Target, a DUF1876 domain-containing protein from Streptomyces: MVEVAGWHVEIEFDEDETHTKAAALLRLRDGAELRAHGKATRDRKDPDERRIGEELAGARALTDLAEQLTAKAQGEVKELRRQ

Starting design, a 94-residue minibinder: SKKKIVAAIRQELANQGYPPYNPGENKLEEGETLDAIDELYWAILDAVDDLLDGDDGDAAKVASTVISKLNQSELSDSLKSMIASRVISAILRQ

This is the structural model for those sequences.
Amino acid sequence: MVEVAGWHVEIEFDEDETHTKAAALLRLRDGAELRAHGKATRDRKDPDERRIGEELAGARALTDLAEQLTAKAQGEVKELRRQ
Amino acid sequence: SKKKIVAAIRQELANQGYPPYNPGENKLEEGETLDAIDELYWAILDAVDDLLDGDDGDAAKVASTVISKLNQSELSDSLKSMIASRVISAILRQ
């Protein structure tokens, strides 16, 4: 018997001239797929702009994901109370 | 300010008759895809960023731009309300 314990969140980055965009992807055990997004504008004065942009965009995507998970769970609790 | 921008967006959503965001009630209808949701979300955020980077970023113009993008989409009103809520949250985080 094999049991899956935990979540796997993938974050992908897409870079253009001025922005870092992040997409976070999570598939839940019930089959739901959540896609969350974040963006950071790169500061031309900062020599580490790419790394900082990825950190900010990734963090924003993870926050978006957390908010979607919260909303999903709240909706499910509400539906269970109706039953 | 971000608060004025968010208030303007919320007022225009109500004026246009978009339903309140209802967490957990985001069903895909026939022909709707996760890719379409992502495309609209990014189209709105990119348009908002362009306004905020320029001199054109007053709250009324941002709100009208968000509403225009939502109205052009064939997605359900429920999904549009969810997308709008995510846009508001993203604006507040920037």
């Amino acid at each position: 018997m094999v049991e899956v314990a935990g979540w796997h969140v993938e974050i992908e980055f897409d870079e253009d001239e001025t922005h870092t965009k992040a997409a976070a992807l999570l598939r839940l055990r019930d089959g739901a797929e959540l896609r969350a997004h974040g963006k950071a504008t790169r500061d031309r004065k900062d020599p580490d702009e790419r790394r900082i942009g990825e950190e900010l965009a990734g963090a924003r995507a993870l926050t978006d994901l957390a908010e979607q998970l919260t909303a999903k769970a709240q909706g499910e609790v509400k539906e269970l109370r109706r039953q | 300010s971000k608060k004025k921008i968010v208030a303007a967006i919320r007022q225009e959503l109500a004026n246009q008759g978009y339903p309140p965001y209802n967490p957990g009630e985001n069903k895909l209808e026939e022909g709707e895809t996760l890719d379409a949701i992502d495309e609209l979300y990014w189209a709105i955020l990119d348009a908002v960023d362009d306004l905020l980077d320029g001199d054109d970023g007053d709250a009324a113009k941002v709100a009208s731009t968000v509403i225009s993008k939502l109205n052009q989409s064939e997605l359900s009103d429920s999904l549009k309300s969810m997308i709008a809520s995510r846009v508001i949250s993203a604006i507040l985080r920037q």

The site spanned the target's strands and a neighbouring helix. The strands offered basic K21, R35 and K39, along with H37, L25 and acidic E12 and E33, while the helix presented T63, Q68 and acidic D64 and E67. The binder laid its second helix along the strands and pointed its fourth toward the target's helix. All structures and effects on binding described here came from computation, not from laboratory measurement.

In the first step, introducing L34E+R86K+S89D was predicted to lower binding sharply, leaving no reliable pose. The binder's L34 had rested against target E33 and R35, its R86 had bonded to H37 and D64, and its S89 had hydrogen-bonded to E67. The new carboxylates at 34 and 89 would both have faced glutamates, so repulsion was a plausible cause.

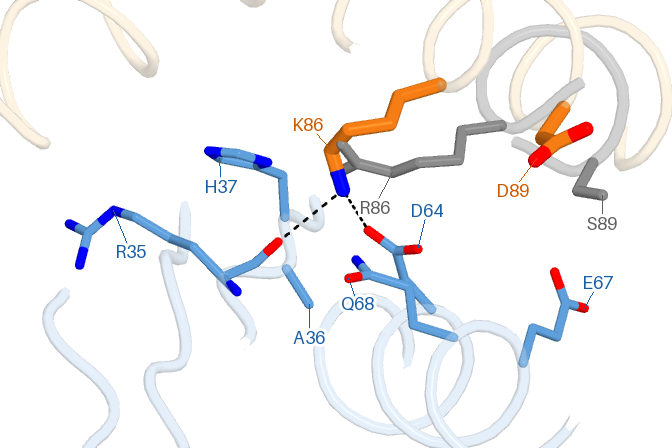
R86K and S89D near target H37, D64 and E67, with old side chains gray, new ones orange and target residues blue. The close-ups each come from a single predicted structure, whose polar contacts are dashed; the text follows the consensus of the predictions, so the two can differ.

With Y41E+R93S installed, the design was modelled as a far inferior binder whose placement was uncertain. Its Y41 had covered target H37, and its R93 had lain against T63 and D64 while pairing with E67. Losing either the aromatic ring or the long cation could have been responsible.

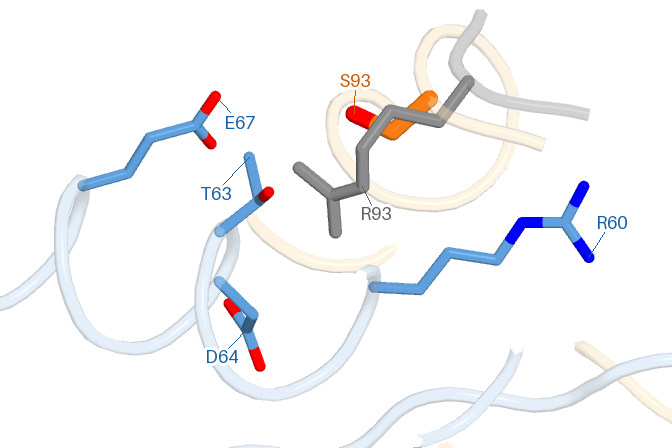
R93S near target T63, D64 and E67, with the variant laid onto the earlier design's pose.

D38S, applied to the starting design, yielded a predicted equivalent and was not kept. The binder's aspartate had formed a salt bridge with target R35 and touched H37. Serine gave up the bridge but hydrogen-bonded to H37, perhaps an even trade.

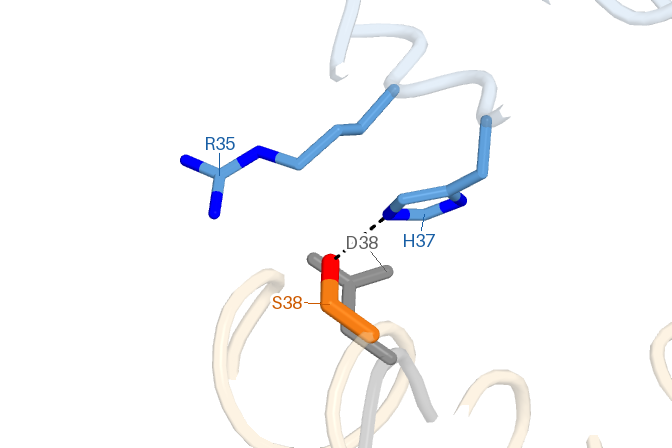
D38S beside target R35 and H37.

When D35Q+W42Q+R93L was applied, predicted binding went down steeply, and no convincing complex emerged. The substitutions removed the charges that binder D35 and R93 had paired with target R35 and E67, as well as the broad ring that W42 had spread over K21, H37 and K39. Their individual costs could not be separated.

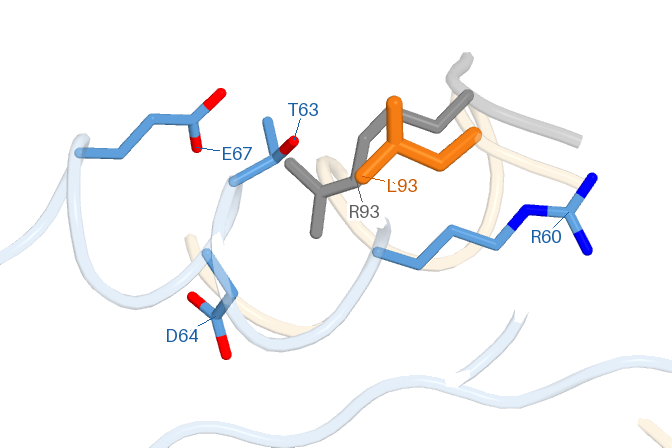
R93L near target T63, D64 and E67.

According to the model, N22D+D46E decreased binding. In a binder loop, position 22 lost only a glancing contact with target K78. Binder D46 had bridged both K21 and K39 of the target, whereas glutamate held only K21. The charge was unchanged, so the longer side chain may have fitted the lysine pair less well.

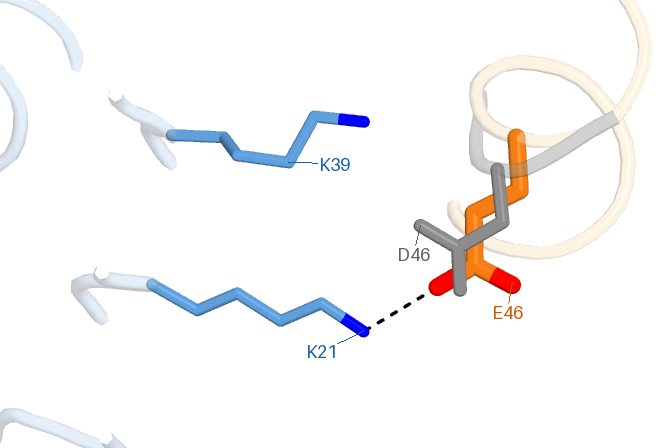
D46E beside target K21 and K39.

Introducing Q72E+S89R was predicted to raise binding, and this variant became the current lead. Binder position 72 stayed clear of the target, while R89 replaced serine's hydrogen bond to target E67 with a salt bridge. Binder R93 also gained a bridge to target D64, and L34 reached L25, although D35 lost its bridge to R35. Extra positive charge against the acidic helix was the likeliest explanation, but neither substitution was tested alone.

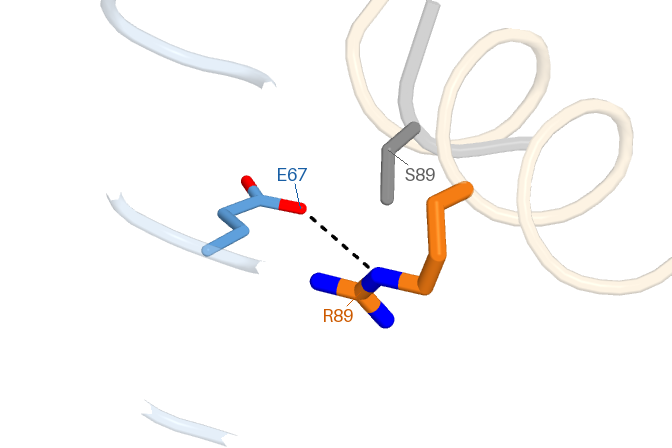
S89R beside target E67.

With L28I+I37E installed, the design was expected to be a much poorer binder than the current lead. Binder L28 and I37 had only grazed target E33 and H37, respectively, and their replacements made no lasting contact. The binder's L34 also slipped off target L25. These small changes did not explain so large a drop.

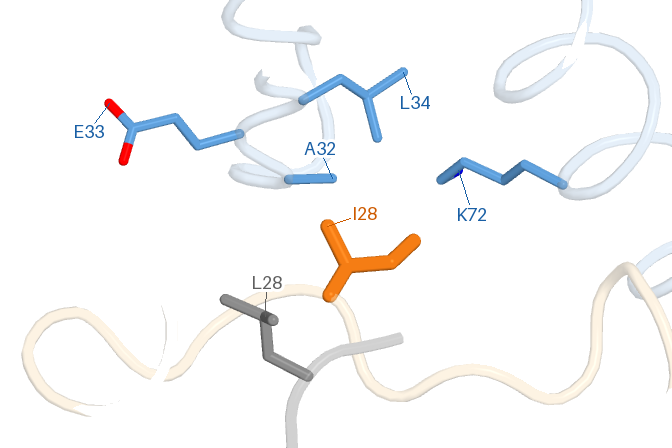
L28I near target A32, E33 and L34, with the old binder laid onto the new pose.

L45S yielded a tighter binder in the prediction and was carried forward. The binder's leucine had made no persistent contact, but serine hydrogen-bonded to target K39, including a backbone interaction. A small hydroxyl group apparently suited this polar spot, where a hydrocarbon side chain had no bond to offer.

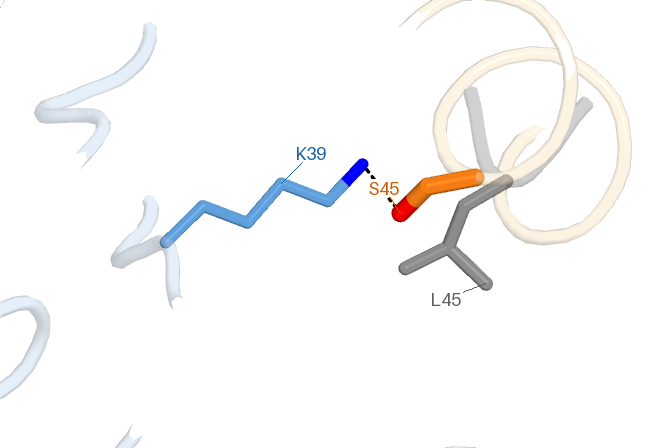
L45S beside target K39.

When L34Y+R93M was applied, computed binding went down. Binder Y34 kept leucine's packing on target L25 and R35, and added both packing and a hydrogen bond with E33. Binder M93, however, only brushed target E67, where arginine had formed a salt bridge and also leaned on T63. The loss at 93 probably outweighed any gain at 34.

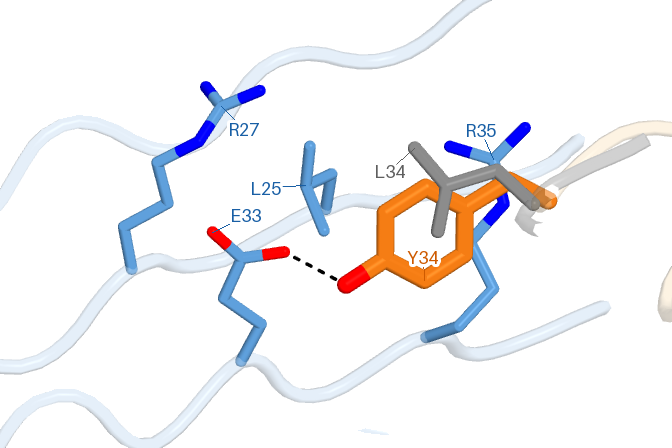
L34Y among target L25, R27, E33 and R35.

According to the model, L28I alone left binding essentially unaffected, so the current lead stood. This binder loop position went from no regular contact to a faint touch on target E33. That pointed to I37E as the likelier culprit in the earlier pair, perhaps because a charge disturbed the binder's own packing.

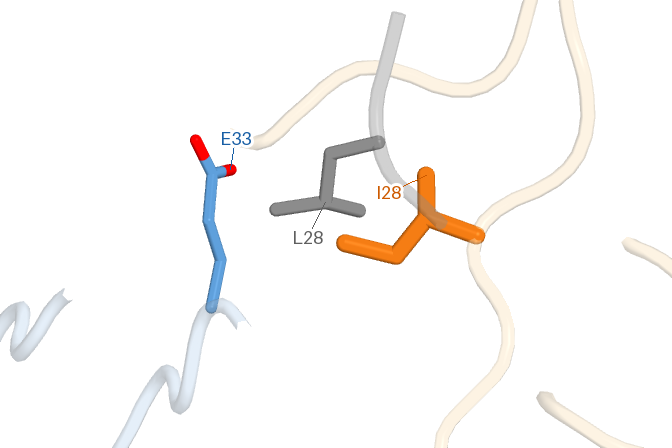
L28I beside target E33.

Introducing R89Q+R93Y was predicted to lower binding. Both binder arginines had packed against target E67 and formed salt bridges with it. Glutamine scarcely reached E67, tyrosine found no stable partner, and binder S45 lost its backbone hydrogen bond with target K39. Polarity and bulk seemed poor substitutes for positive charge here.

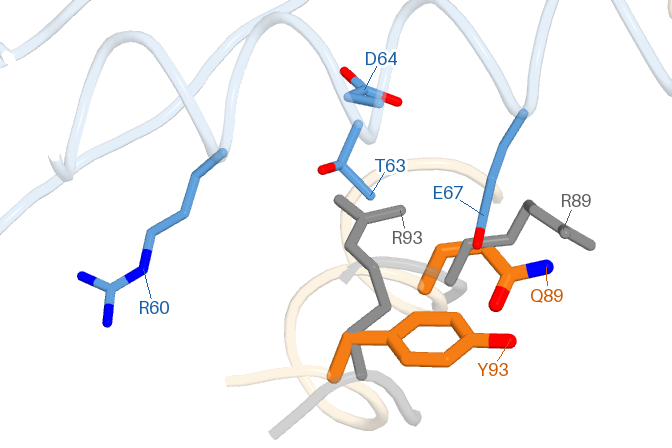
R89Q and R93Y near target T63, D64 and E67.

With L34E+Y41E+R93S installed, the design was modelled as a far weaker binder with no dependable pose. The binder gave up the side chains that had packed on target L25 and R35, covered H37 and paired with E67. Each substitution had appeared in an earlier collapse, and the R89 and S45 acquired since did not rescue this combination.

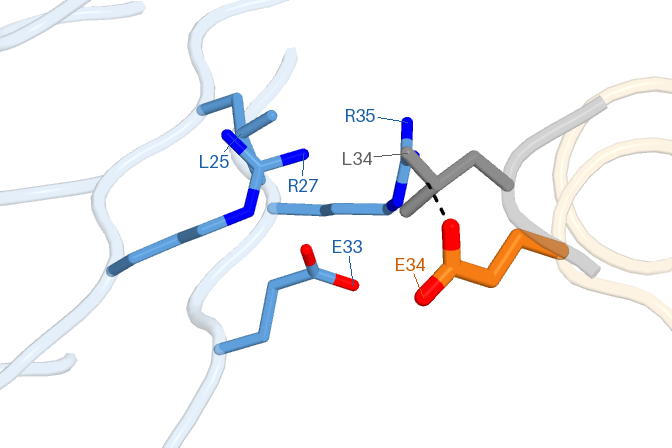
L34E among target L25, R27, E33 and R35.

D46T, applied to the current lead, yielded a looser predicted binder. The binder's salt bridges to target K21 and K39 gave way to a marginal touch on K39. Together with the earlier glutamate variant, this suggested that position 46 needed both the charge and the short reach of aspartate.

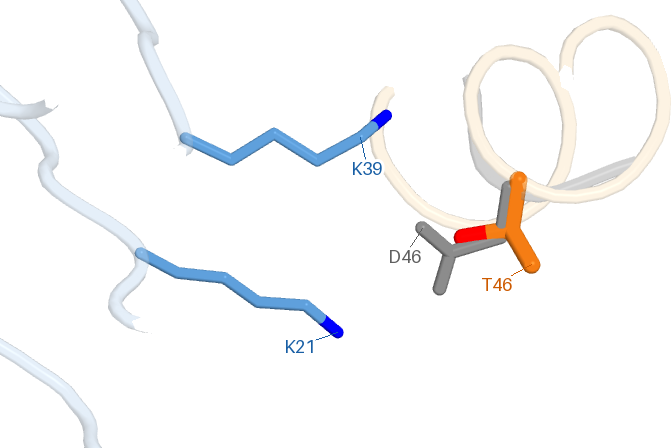
D46T beside target K21 and K39.

When Y21D+W42L+S45E was applied, predicted binding fell a long way and the pose shifted. Binder W42 had covered target K21, H37, G38 and K39, whereas leucine reached only H37. Binder E45 lost serine's hydrogen bonding and hardly met target K39, despite their opposite charges, while D21 lost tyrosine's light contacts with Q68 and A71. The shrunken packing surface at 42 was a plausible contributor, though it was not isolated.

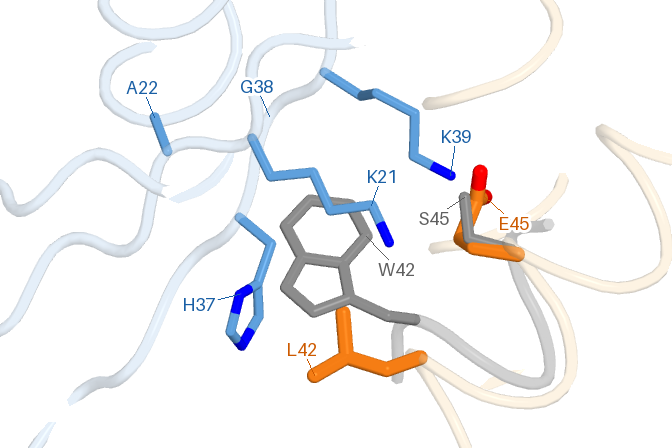
W42L and S45E near target K21, H37, G38 and K39.

According to the model, L34Y+V62I+R86N increased binding, making this the current lead. Binder Y34 again packed on target L25, E33 and R35 and hydrogen-bonded to E33, this time with R93 in place. Binder N86 kept arginine's hydrogen bonds to target H37 and the R35 backbone, but gave up the D64 salt bridge and Q68 contact. Position 62 remained off the interface. The binder's N26 gained a hydrogen bond to the target's E33 backbone, while R89 lost its bridge to E67. Tyrosine's added contacts offered a reasonable explanation, although the credit belonged to the set.

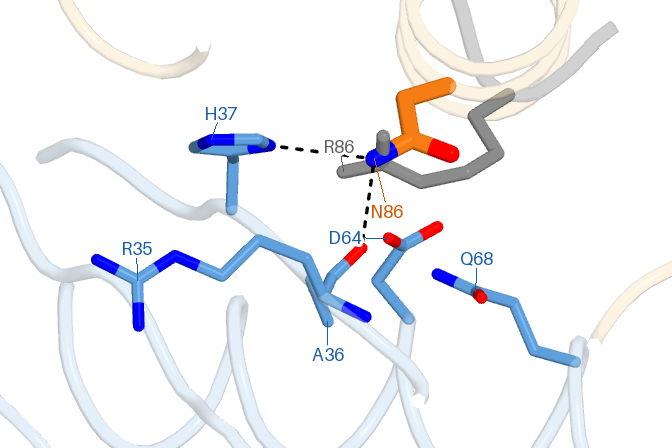
R86N near target R35, H37, D64 and Q68.

Introducing D35N+D38S was predicted to lower binding greatly. Both binder aspartates had sat close to the like-charged target E12, yet removing them brought no net benefit. Binder N35 made no sustained contact, and S38 kept the hydrogen bond to target H37 but lost the salt bridge to R35. The hydrogen bonds from binder N26 and Y34 to target E33 also disappeared. Since D38S alone had been tolerated in the starting design, either D35N, the loss of both charges or the changed background may have made the difference.

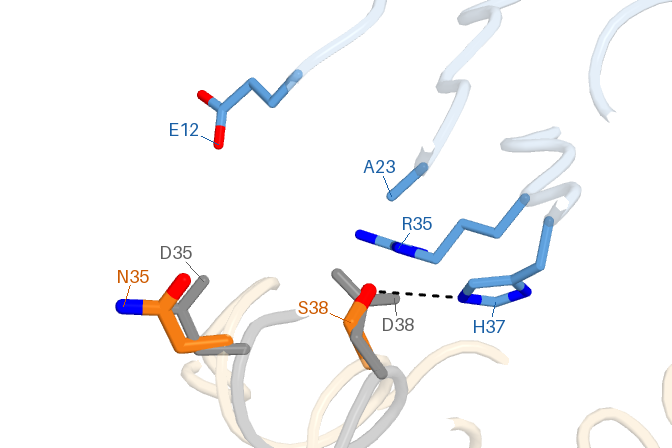
D35N and D38S near target E12, A23, R35 and H37.

The best design overall combined Q72E+S89R, L45S and L34Y+V62I+R86N. It was predicted to bind far better than the starting design, with a confidently modelled interface.

Final design: SKKKIVAAIRQELANQGYPPYNPGENKLEEGETYDAIDELYWAISDAVDDLLDGDDGDAAKIASTVISKLNESELSDSLKSMIASNVIRAILRQ

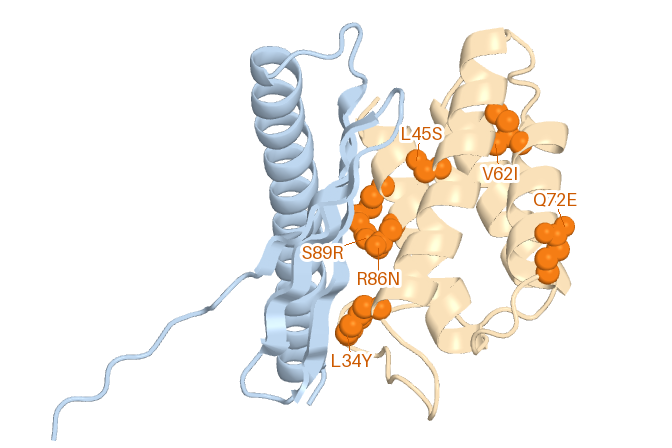
The whole final complex, with the target pale blue, the binder pale orange and side chains that differ from the start as orange spheres.

Against the target's strands, the predictions favored acidic side chains interspersed with aromatic ones. Binder D46 paired with target K21 and K39, supported at K39 by D49 and a small hydroxyl at 45, while D38 paired with R35. Binder Y41 and W42 supplied broad packing around target H37, and Y34 covered L25 and R35 while hydrogen-bonding to E33. At binder position 86, neutral asparagine sufficed to bond to target H37 and the R35 backbone.

Against the target's acidic helix, the predictions favored long, positive side chains at binder positions 89 and 93. In the final complex both arginines paired with target D64, and R93 also paired with E67. Every variant that replaced R93 fared worse, though each carried other substitutions too.

The predictions disfavored lengthening or neutralizing binder D46. They also went against combinations that removed the rings at 41 or 42, neutralized both 35 and 38, or placed acids at 34, 37, 45 or 89. Negative charge appeared useful mainly where its position and reach matched a particular lysine or arginine of the target.